Researcher: How can a small helical binder satisfy a surface that mixes charged groups with exposed hydrophobic side chains, when burying a charge means stripping away its water? The target is phosphohistidine phosphatase SixA from Actinomyces, and the binder has 73 residues.

Target sequence: MRRLVLVRHSKASHDAATDIERPLSSKGAELADLLARELRSRLVSADQLLVSPATRARETARPIRRRLEPSATSVHEEIYTLGANGILRLLVGQQAQARTVIVVGHEPTISILGHLLHDTDDDLASQISFGVPTATAVLLDVPCAWQELAPRTARIREILTARR

Starting binder: MEEKEKIIEKIEKALEKFVKKYWKKHFDKNKDPDEIEMEMQVKKQAFEKRKEKATVKELKKVLKNLEEESEDE

Predicted structure:
């Protein structure tokens, strides 16, 4: 069973010259670390950590990388500039041996992708369809190879939001 | 029932505002307009499919999440 984790970056400051440069707020940094600790307790391991180039996403990924020690961490412009289909294409291209892939990105794309991948019309489908708060991880089971990942081929097991 | 209809109305207005803000925000950022349209349609259709079955408690969560999504993007 493969695992996909879709993470919305933590709470960001608006004190930056450009959107891509917006860093986490102090509260956001605390929540990002809390989220990473919660993920460590849910995941046996991580193989790939795929991160948007936005500063707020990189800073959210930092405690995740530190605590989960993925085999590789990489920055992907697609996560910042494209929608759910762009990220899906990135996931379809993942190596067959990768068991756990974590994506750190943005709304509404994170929640829309989770919704599209989810295979049932249940409470989690309803919950995710309208977005998730910052510092949220959506954990999906992927019962297929990455190259077979498509709408309605995965299942959301849990939605984790870091809150004090 | 009347409480549920009021919350549905609030969500529909919040969704309209979100769609307008999202288009305006991303128009200048080279995001593909077809991707924006698809994402907004998924969001709208997901709500339409669920609103009749959803409880008042679930609908309050939807409204809260929609407001928070607008806040940080």
């Amino acid at each position: 069973m493969r695992r996909l984790v879709l993470v919305r970056h933590s709470k960001a400051s608006h004190d930056a010259a450009t959107d891509i440069e917006r860093p986490l707020s102090s509260k956001g940094a605390e929540l990002a670390d809390l989220l990473a600790r919660e993920l460590r307790s849910r995941l046996v391991s991580a193989d790939q950590l795929l991160v948007s180039p936005a500063t707020r996403a990189r800073e959210t990924a930092r405690p995740i990388r530190r605590r989960l020690e993925p085999s590789a961490t990489s920055v992907h412009e697609e996560i910042y500039t494209l929608g759910a289909n762009g990220i899906l294409r990135l996931l379809v291209g993942q190596q067959a041996q990768a068991r756990t892939v974590i994506v750190v990105g943005h709304e509404p794309t994170i929640s829309i992708l989770g919704h599209l991948l989810h295979d049932t019309d249940d409470d989690l489908a309803s919950q995710i369809s309208f977005g998730v708060p910052t510092a949220t991880a959506v954990l999906l089971d992927v019962p297929c190879a990455w190259q077979e990942l498509a709408p309605r081929t995965a299942r959301i097991r849990e939605i984790l939001t870091a809150r004090r | 029932m009347e409480e549920k209809e009021k919350i549905i109305e609030k969500i529909e207005k919040a969704l309209e505002k979100f769609v307008k803000k999202y288009w305006k925000k991303h128009f200048d950022k080279n995001k593909d307009p077809d991707e924006i349209e698809m994402e907004m349609q998924v969001k709208k259709q997901a709500f339409e499919k669920r609103k009749e079955k959803a409880t008042v408690k679930e609908l309050k969560k939807v409204l809260k999440n929609l407001e928070e999504e607008s806040e940080d993007e």

Modeller: Every structure and binding outcome here is predicted from models of the two proteins together, not measured. Each mutant is compared with the parent, the best design so far.

Researcher: Take Glu35Pro with Glu58Leu. The binder's Glu35, in helix 2, hydrogen-bonds to target Asn85, while Glu58, in helix 3, has no steady partner. Is this a better binder?

Modeller: No, it is predicted to be poorer, so the parent stays. No reliable pose emerges, though proline may disturb the helix as well as remove the hydrogen bond.

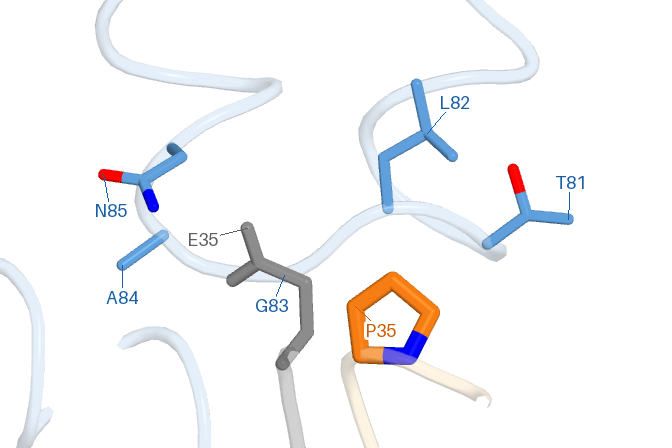
Glu35Pro near target Ala84 and Asn85, with the old side chain gray, the new one orange and target residues blue. These views use one predicted model apiece and draw its polar contacts as dashes; some don't hold up in repeat predictions, and the text doesn't count them.

Researcher: Binder Phe18, in helix 1, rests on target Pro108, and Val42, in helix 2, on target Ile112. Is Phe18Ala with Val42Ile a downgrade?

Modeller: Yes, a predicted downgrade. Its placement is uncertain, so lost aromatic packing and crowding by isoleucine are only possible causes.

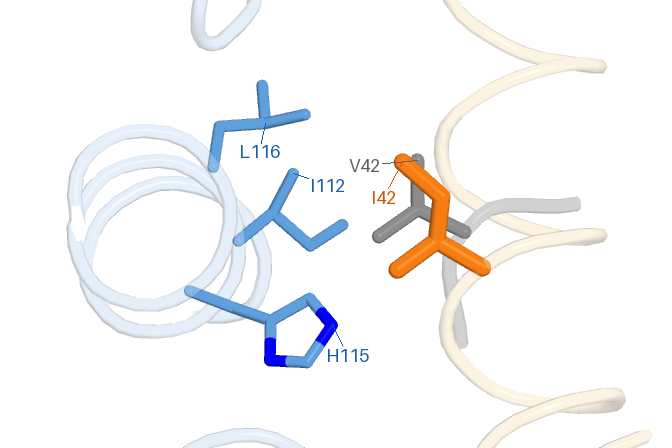
Val42Ile beside target Ile112, His115 and Leu116.

Researcher: Would Phe47Ala with Glu68Asp be preferred? Phe47, in helix 2, lies against target Phe130, while Glu68, in helix 3, grazes target Arg8 and Pro133.

Modeller: No, the parent is expected to bind better. The mutant has no dependable pose, but alanine plausibly leaves target Phe130 less covered.

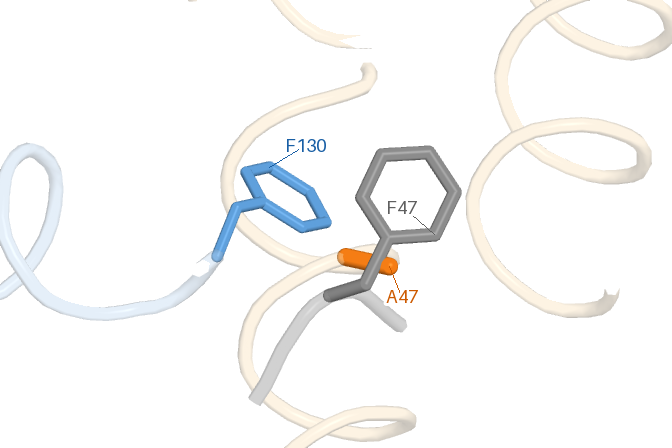
Phe47Ala beside target Phe130.

Researcher: Binder Lys43, in helix 2, brushes target Ser129, Phe130 and Gly131. Would Lys43Asp, with Glu58Arg at that unengaged helix 3 position, hold more firmly?

Modeller: No, less firmly by prediction. Both mutations reverse a charge, and without a trustworthy pose the contacts cannot say which matters.

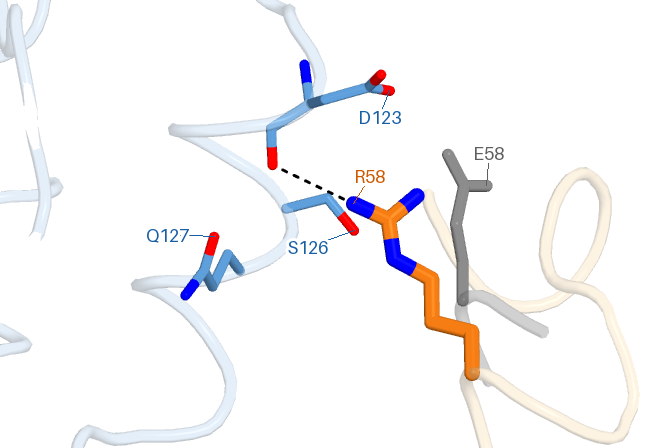
Glu58Arg with target Asp123, Ser126 and Gln127.

Researcher: Binder Glu39, in helix 2, touches target Gly83 and Ile112 and hydrogen-bonds to Thr109 and the Ala84 backbone. Binder Glu68 only grazes the target. Does Glu39Phe with Glu68Leu make a better binder?

Modeller: No, a poorer one in the models, so the starting design remains the parent. The pose is unresolved, but phenylalanine cannot make those hydrogen bonds and may be too bulky.

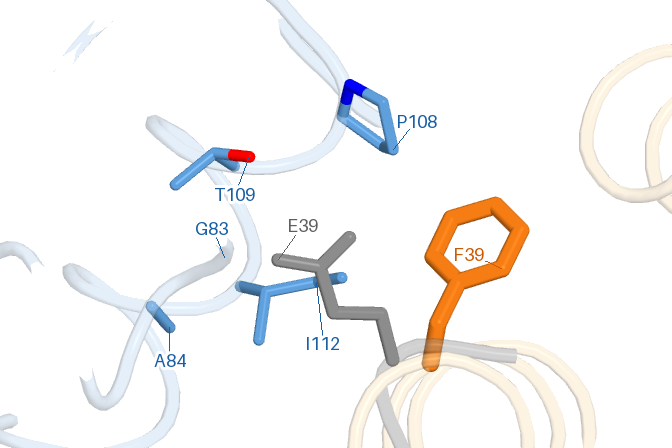
Glu39Phe among target Gly83, Ala84, Thr109 and Ile112.

Researcher: Is Arg50Tyr with Ala54Phe a downgrade? Arg50, in helix 2, forms a salt bridge with target Asp121 and touches Ser126. Ala54, in the following loop, makes no lasting contact.

Modeller: No, a predicted upgrade, and it becomes the parent. Tyr50 hydrogen-bonds to target Asp121 and lies along Ala125, Ser126, Ser129 and Phe130, while Phe54 meets target Ser126 and Phe130. The rings probably cover this patch more fully, though their contributions cannot be separated.

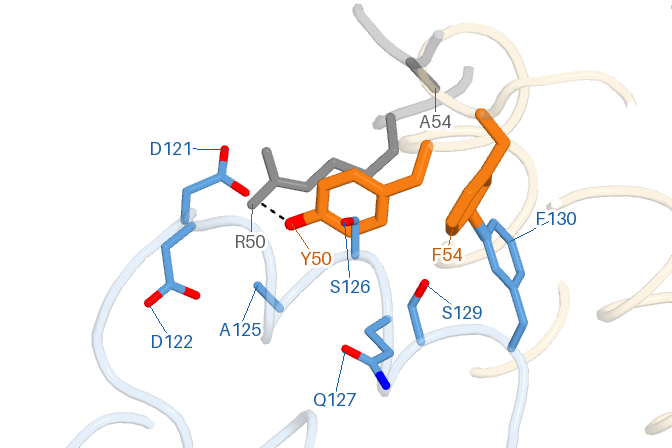
Arg50Tyr and Ala54Phe with target Asp121, Ser126, Ser129 and Phe130.

Researcher: Would Glu39Asp with Asn65Gln be preferred? Glu39 still bonds to target Ala84 and Thr109, and Asn65, in helix 3, now touches target Pro133.

Modeller: Yes, it is predicted to bind better, and both mutations carry forward. Asp39 touches target Ile112 without those hydrogen bonds, and Gln65 keeps the Pro133 contact. Binder Leu15, Phe18 and Val19 gain contacts with target Phe130, Glu107 and Pro108 respectively, so helix 1 may sit closer.

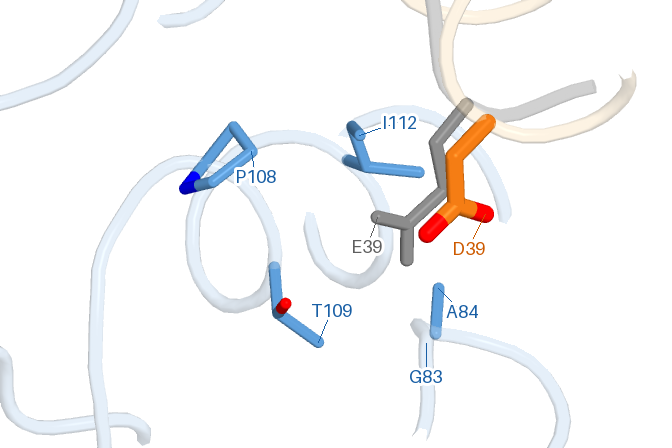
Glu39Asp among target Ala84, Thr109 and Ile112.

Researcher: Binder Leu15 touches target Phe130. The terminal Glu73 forms salt bridges with target Arg8 and Arg56 and hydrogen-bonds to His9. Would Leu15Met with Glu73Arg hold more firmly?

Modeller: No, the modelled hold is weaker. Met15 has no stable contact, and Arg73 lies against target His106 and Glu107, without the salt bridges. A positive residue probably suits those target arginines badly.

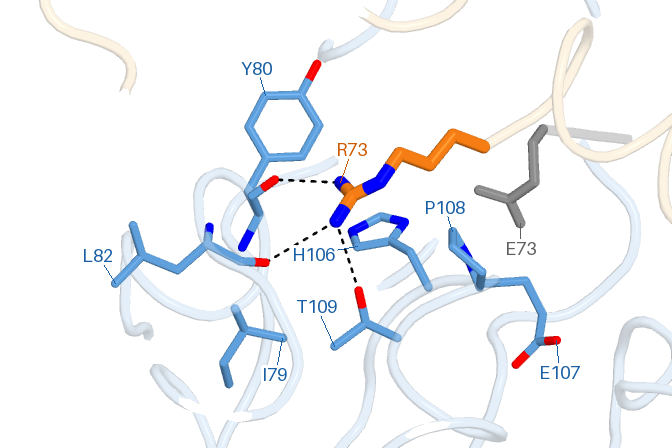
Glu73Arg with target Tyr80, His106 and Glu107.

Researcher: In helix 3, binder Glu69 pairs with target Arg8, touches Pro133 and bonds to the Thr134 backbone. Binder Asp72 pairs with target Lys11 and contacts Arg22 and Thr134. Is Glu69Asp with Asp72Glu a better binder?

Modeller: Yes, far better by prediction, and it is the new parent. Asp69 keeps the Arg8 salt bridge, though it sits near the target's like-charged Glu107. Glu72 retains its partners, adding packing against target His9 and a hydrogen bond to the Ala12 backbone. Neither charge changes, so side-chain reach probably explains the pair's gain.

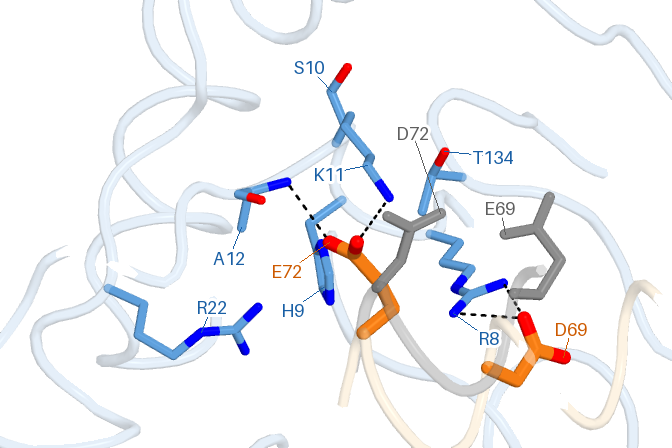
Glu69Asp and Asp72Glu with target Arg8, His9, Lys11 and Ala12.

Researcher: Is Lys29Ala with Glu73Leu a downgrade? Lys29, in a loop, has no regular partner, while Glu73 engages target Arg8, Arg56, His9, His106 and Glu107.

Modeller: Yes, a computed downgrade. Ala29 only skims target Tyr80, and Leu73 skims His14 and Arg22. The likely cost is the terminal side chain's salt bridges and hydrogen bonds, which leucine cannot replace.

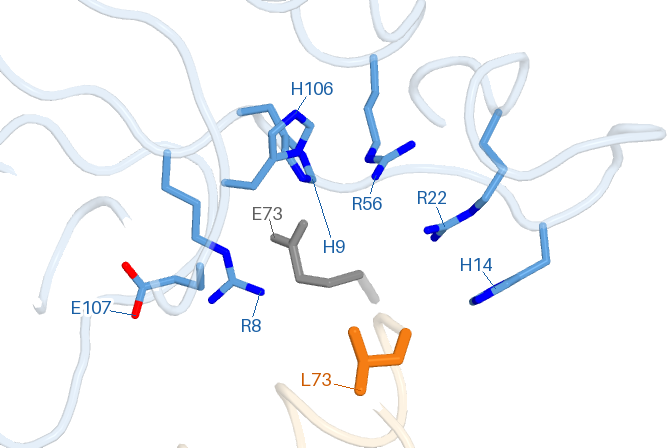
Glu73Leu among target Arg8, His9, Arg56 and His106.

Researcher: Would Val19Lys with Lys43His be preferred? Val19 lightly touches target Pro108, and Lys43 now hydrogen-bonds to target Ser111 and leans on Ile112.

Modeller: No, the predictions favor the parent. Lys19 finds no steady partner, and His43 touches target Pro108 and Ile112 but misses Ser111. That lost bond may contribute, as may reduced helix 1 packing around target His106 and Glu107.

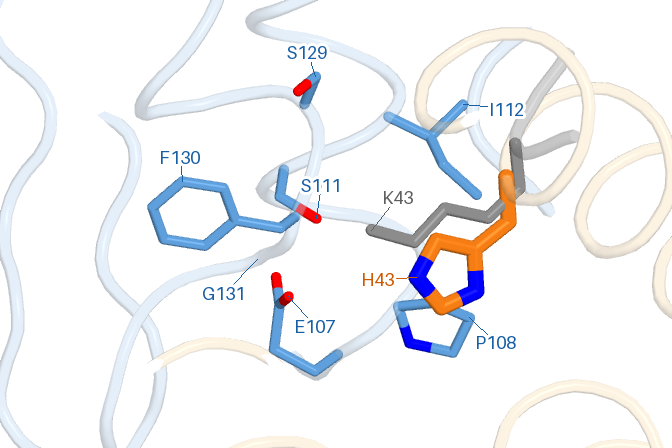
Lys43His near target Pro108, Ser111 and Ile112.

Researcher: In helix 2, binder Glu35 now bonds to the target's Gly83 backbone and pairs with Arg89, while Ala46 touches target His115 and Ser129. Would Glu35Ser with Ala46Ile hold more firmly?

Modeller: No, it is expected to hold less firmly. Ser35 keeps the backbone bond but loses the salt bridge, and Ile46 additionally reaches target Phe130. The extra packing apparently fails to offset the missing bridge and lost helix 1 contacts.

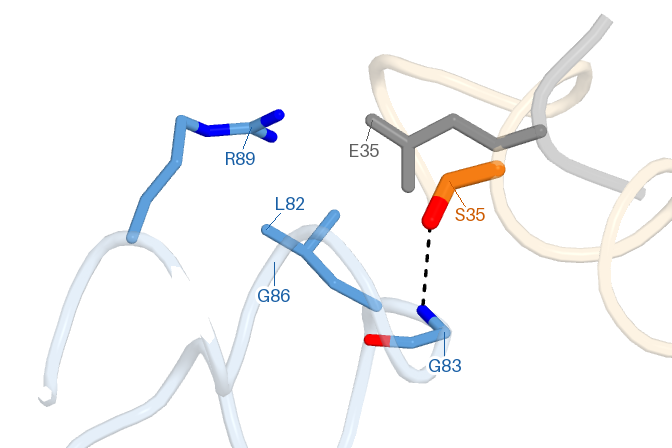
Glu35Ser near target Gly83 and Arg89.

Researcher: Binder Lys25, in helix 1, forms a salt bridge with target Asp19, and Lys43 bonds to target Ser111. Is Lys25His with Lys43His a better binder?

Modeller: No, it is predicted to be far poorer. His25 touches Asp19 without the bridge, and His43 meets target Ile112 and Phe130 without bonding to Ser111. Histidine, shorter and mostly neutral, probably cannot stand in for these lysines.

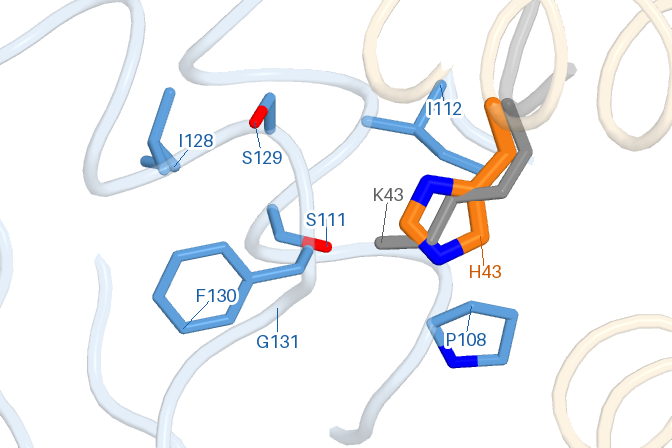
Lys43His with target Ser111, Ile112 and Phe130.

Researcher: Is Lys43Glu with Val62Ile a downgrade? Lys43 contacts target Ser111 and Ile112, and Val62, in helix 3, rests on target Phe130.

Modeller: Yes, a large predicted downgrade. Both positions keep their packing, but Glu43 lacks the Ser111 bond. An acid may also be unwelcome near target Glu107, although the larger Ile62 could share the blame.

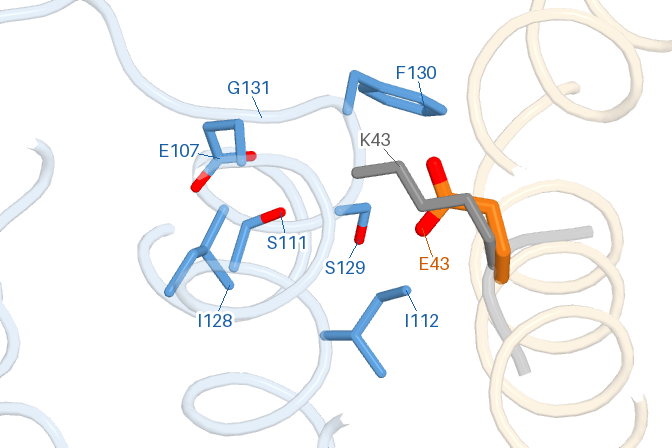
Lys43Glu with target Glu107, Ser111 and Ile112.

Researcher: Binder Tyr22, in helix 1, covers target His106, Glu107 and Pro108, and Tyr50 bonds to target Asp121. Would Tyr22Glu with Tyr50Phe be preferred?

Modeller: No, the parent binds better in the models. Glu22 retains only Pro108, and Phe50 keeps target Ala125, Ser126 and Ser129 but loses Asp121. Both the ring at 22 and the hydroxyl at 50 may matter.

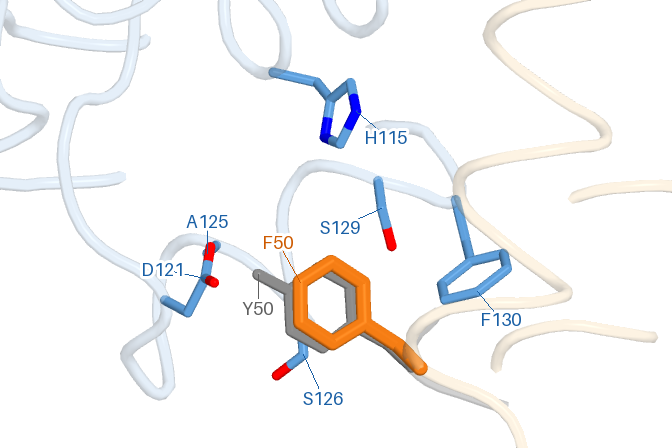
Tyr50Phe beside target Asp121, Ala125, Ser126 and Ser129.

Researcher: Would Tyr50Leu with Val62Ala hold more firmly? Tyr50 spans target Asp121, Ala125, Ser126 and Ser129, and Val62 meets target Phe130.

Modeller: No, far less firmly by prediction. Leu50 reaches only Ala125 and Ser126, while Ala62 still touches Phe130. Thinner packing and the lost Asp121 hydrogen bond are plausible causes.

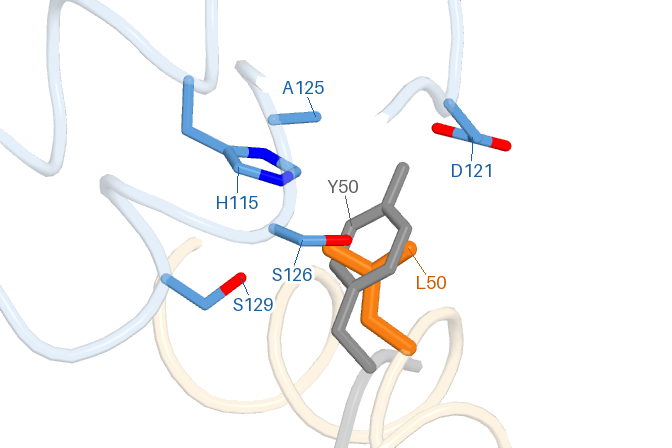
Tyr50Leu beside target Asp121, Ala125 and Ser126.

Researcher: In helix 3, binder Leu59 has no consistent target contact, and Leu66 just grazes target Phe130. Is Leu59Val with Leu66Phe a better binder?

Modeller: No, its computed binding is far poorer. Val59 stays unengaged and Phe66 still only grazes, so local contacts do not explain it. Binder Tyr22 and His26 lose contacts elsewhere, perhaps because the helices pack together differently.

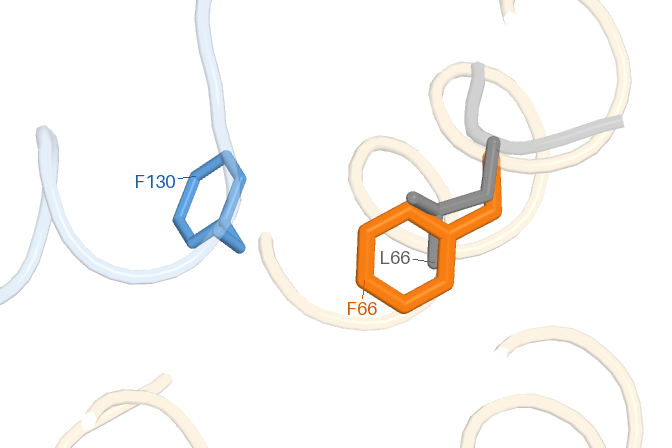
Leu66Phe near target Phe130.

Researcher: Is Glu72Arg with Glu73Asp a downgrade? Glu72 engages target His9, Lys11, Ala12, Arg22 and Thr134, while Glu73 bridges target Arg8 and Arg56 and bonds to His9 and His106.

Modeller: Yes, a large downgrade in the predictions. Arg72 has no stable partner, and Asp73 keeps only Arg8 and His9. Charge reversal near target Lys11 and a shorter terminal acid probably both hurt.

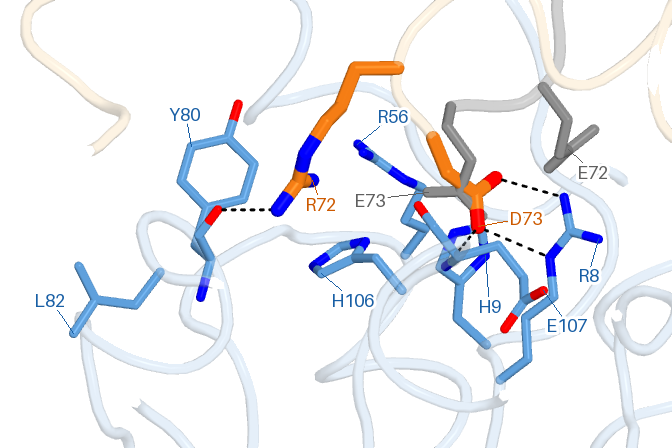
Glu72Arg and Glu73Asp with target Arg8, His9, Arg56 and His106.

Researcher: Which design is best overall?

Modeller: The one carrying Glu39Asp, Arg50Tyr, Ala54Phe, Asn65Gln, Glu69Asp and Asp72Glu, which is predicted to bind far better than the start, with a confidently modelled interface.

Final binder: MEEKEKIIEKIEKALEKFVKKYWKKHFDKNKDPDEIEMDMQVKKQAFEKYKEKFTVKELKKVLKQLEEDSEEE

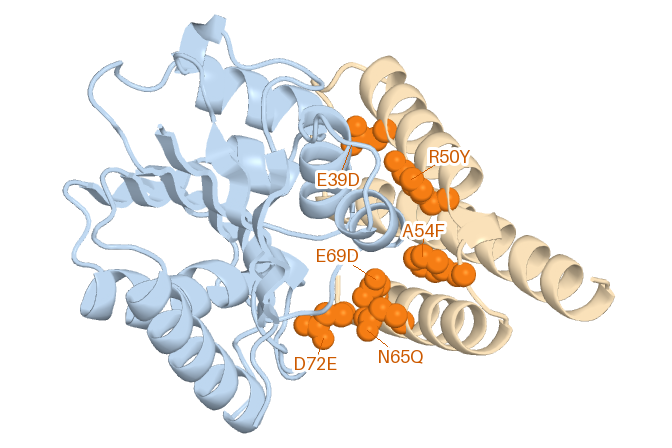
The final complex, with the target pale blue, the binder pale orange and side chains that differ from the start as orange spheres.

Researcher: What does this target want from a binder?

Modeller: The mutations come in pairs, so preferences at single positions are inferences. The predictions favor an acidic binder tail with suitable reach: Asp69 for target Arg8, Glu72 for target Lys11 and Ala12, and Glu73 for target Arg8, Arg56, His9 and His106.

They also favor hydrophobic cover for target Phe130 from binder Phe47, Phe54 and Val62, with Tyr50 offering a ring and a hydroxyl beside target Asp121. The binder's aromatic Phe18 and Tyr22 cover the area around target Pro108. Polar links complete the interface, joining binder Lys25 to target Asp19, Glu35 to target Arg89, Lys43 to target Ser111 and, in the final model, the short Asp39 to the target's Ala84 backbone.

The predictions argue against basic or hydrophobic replacements for the last two acids, histidine or an acid at 43, proline at 35, a bulky ring at 39 and removal of the interface aromatics. They also favor keeping binder Leu59 and Leu66, which may support the interface while hardly touching the target.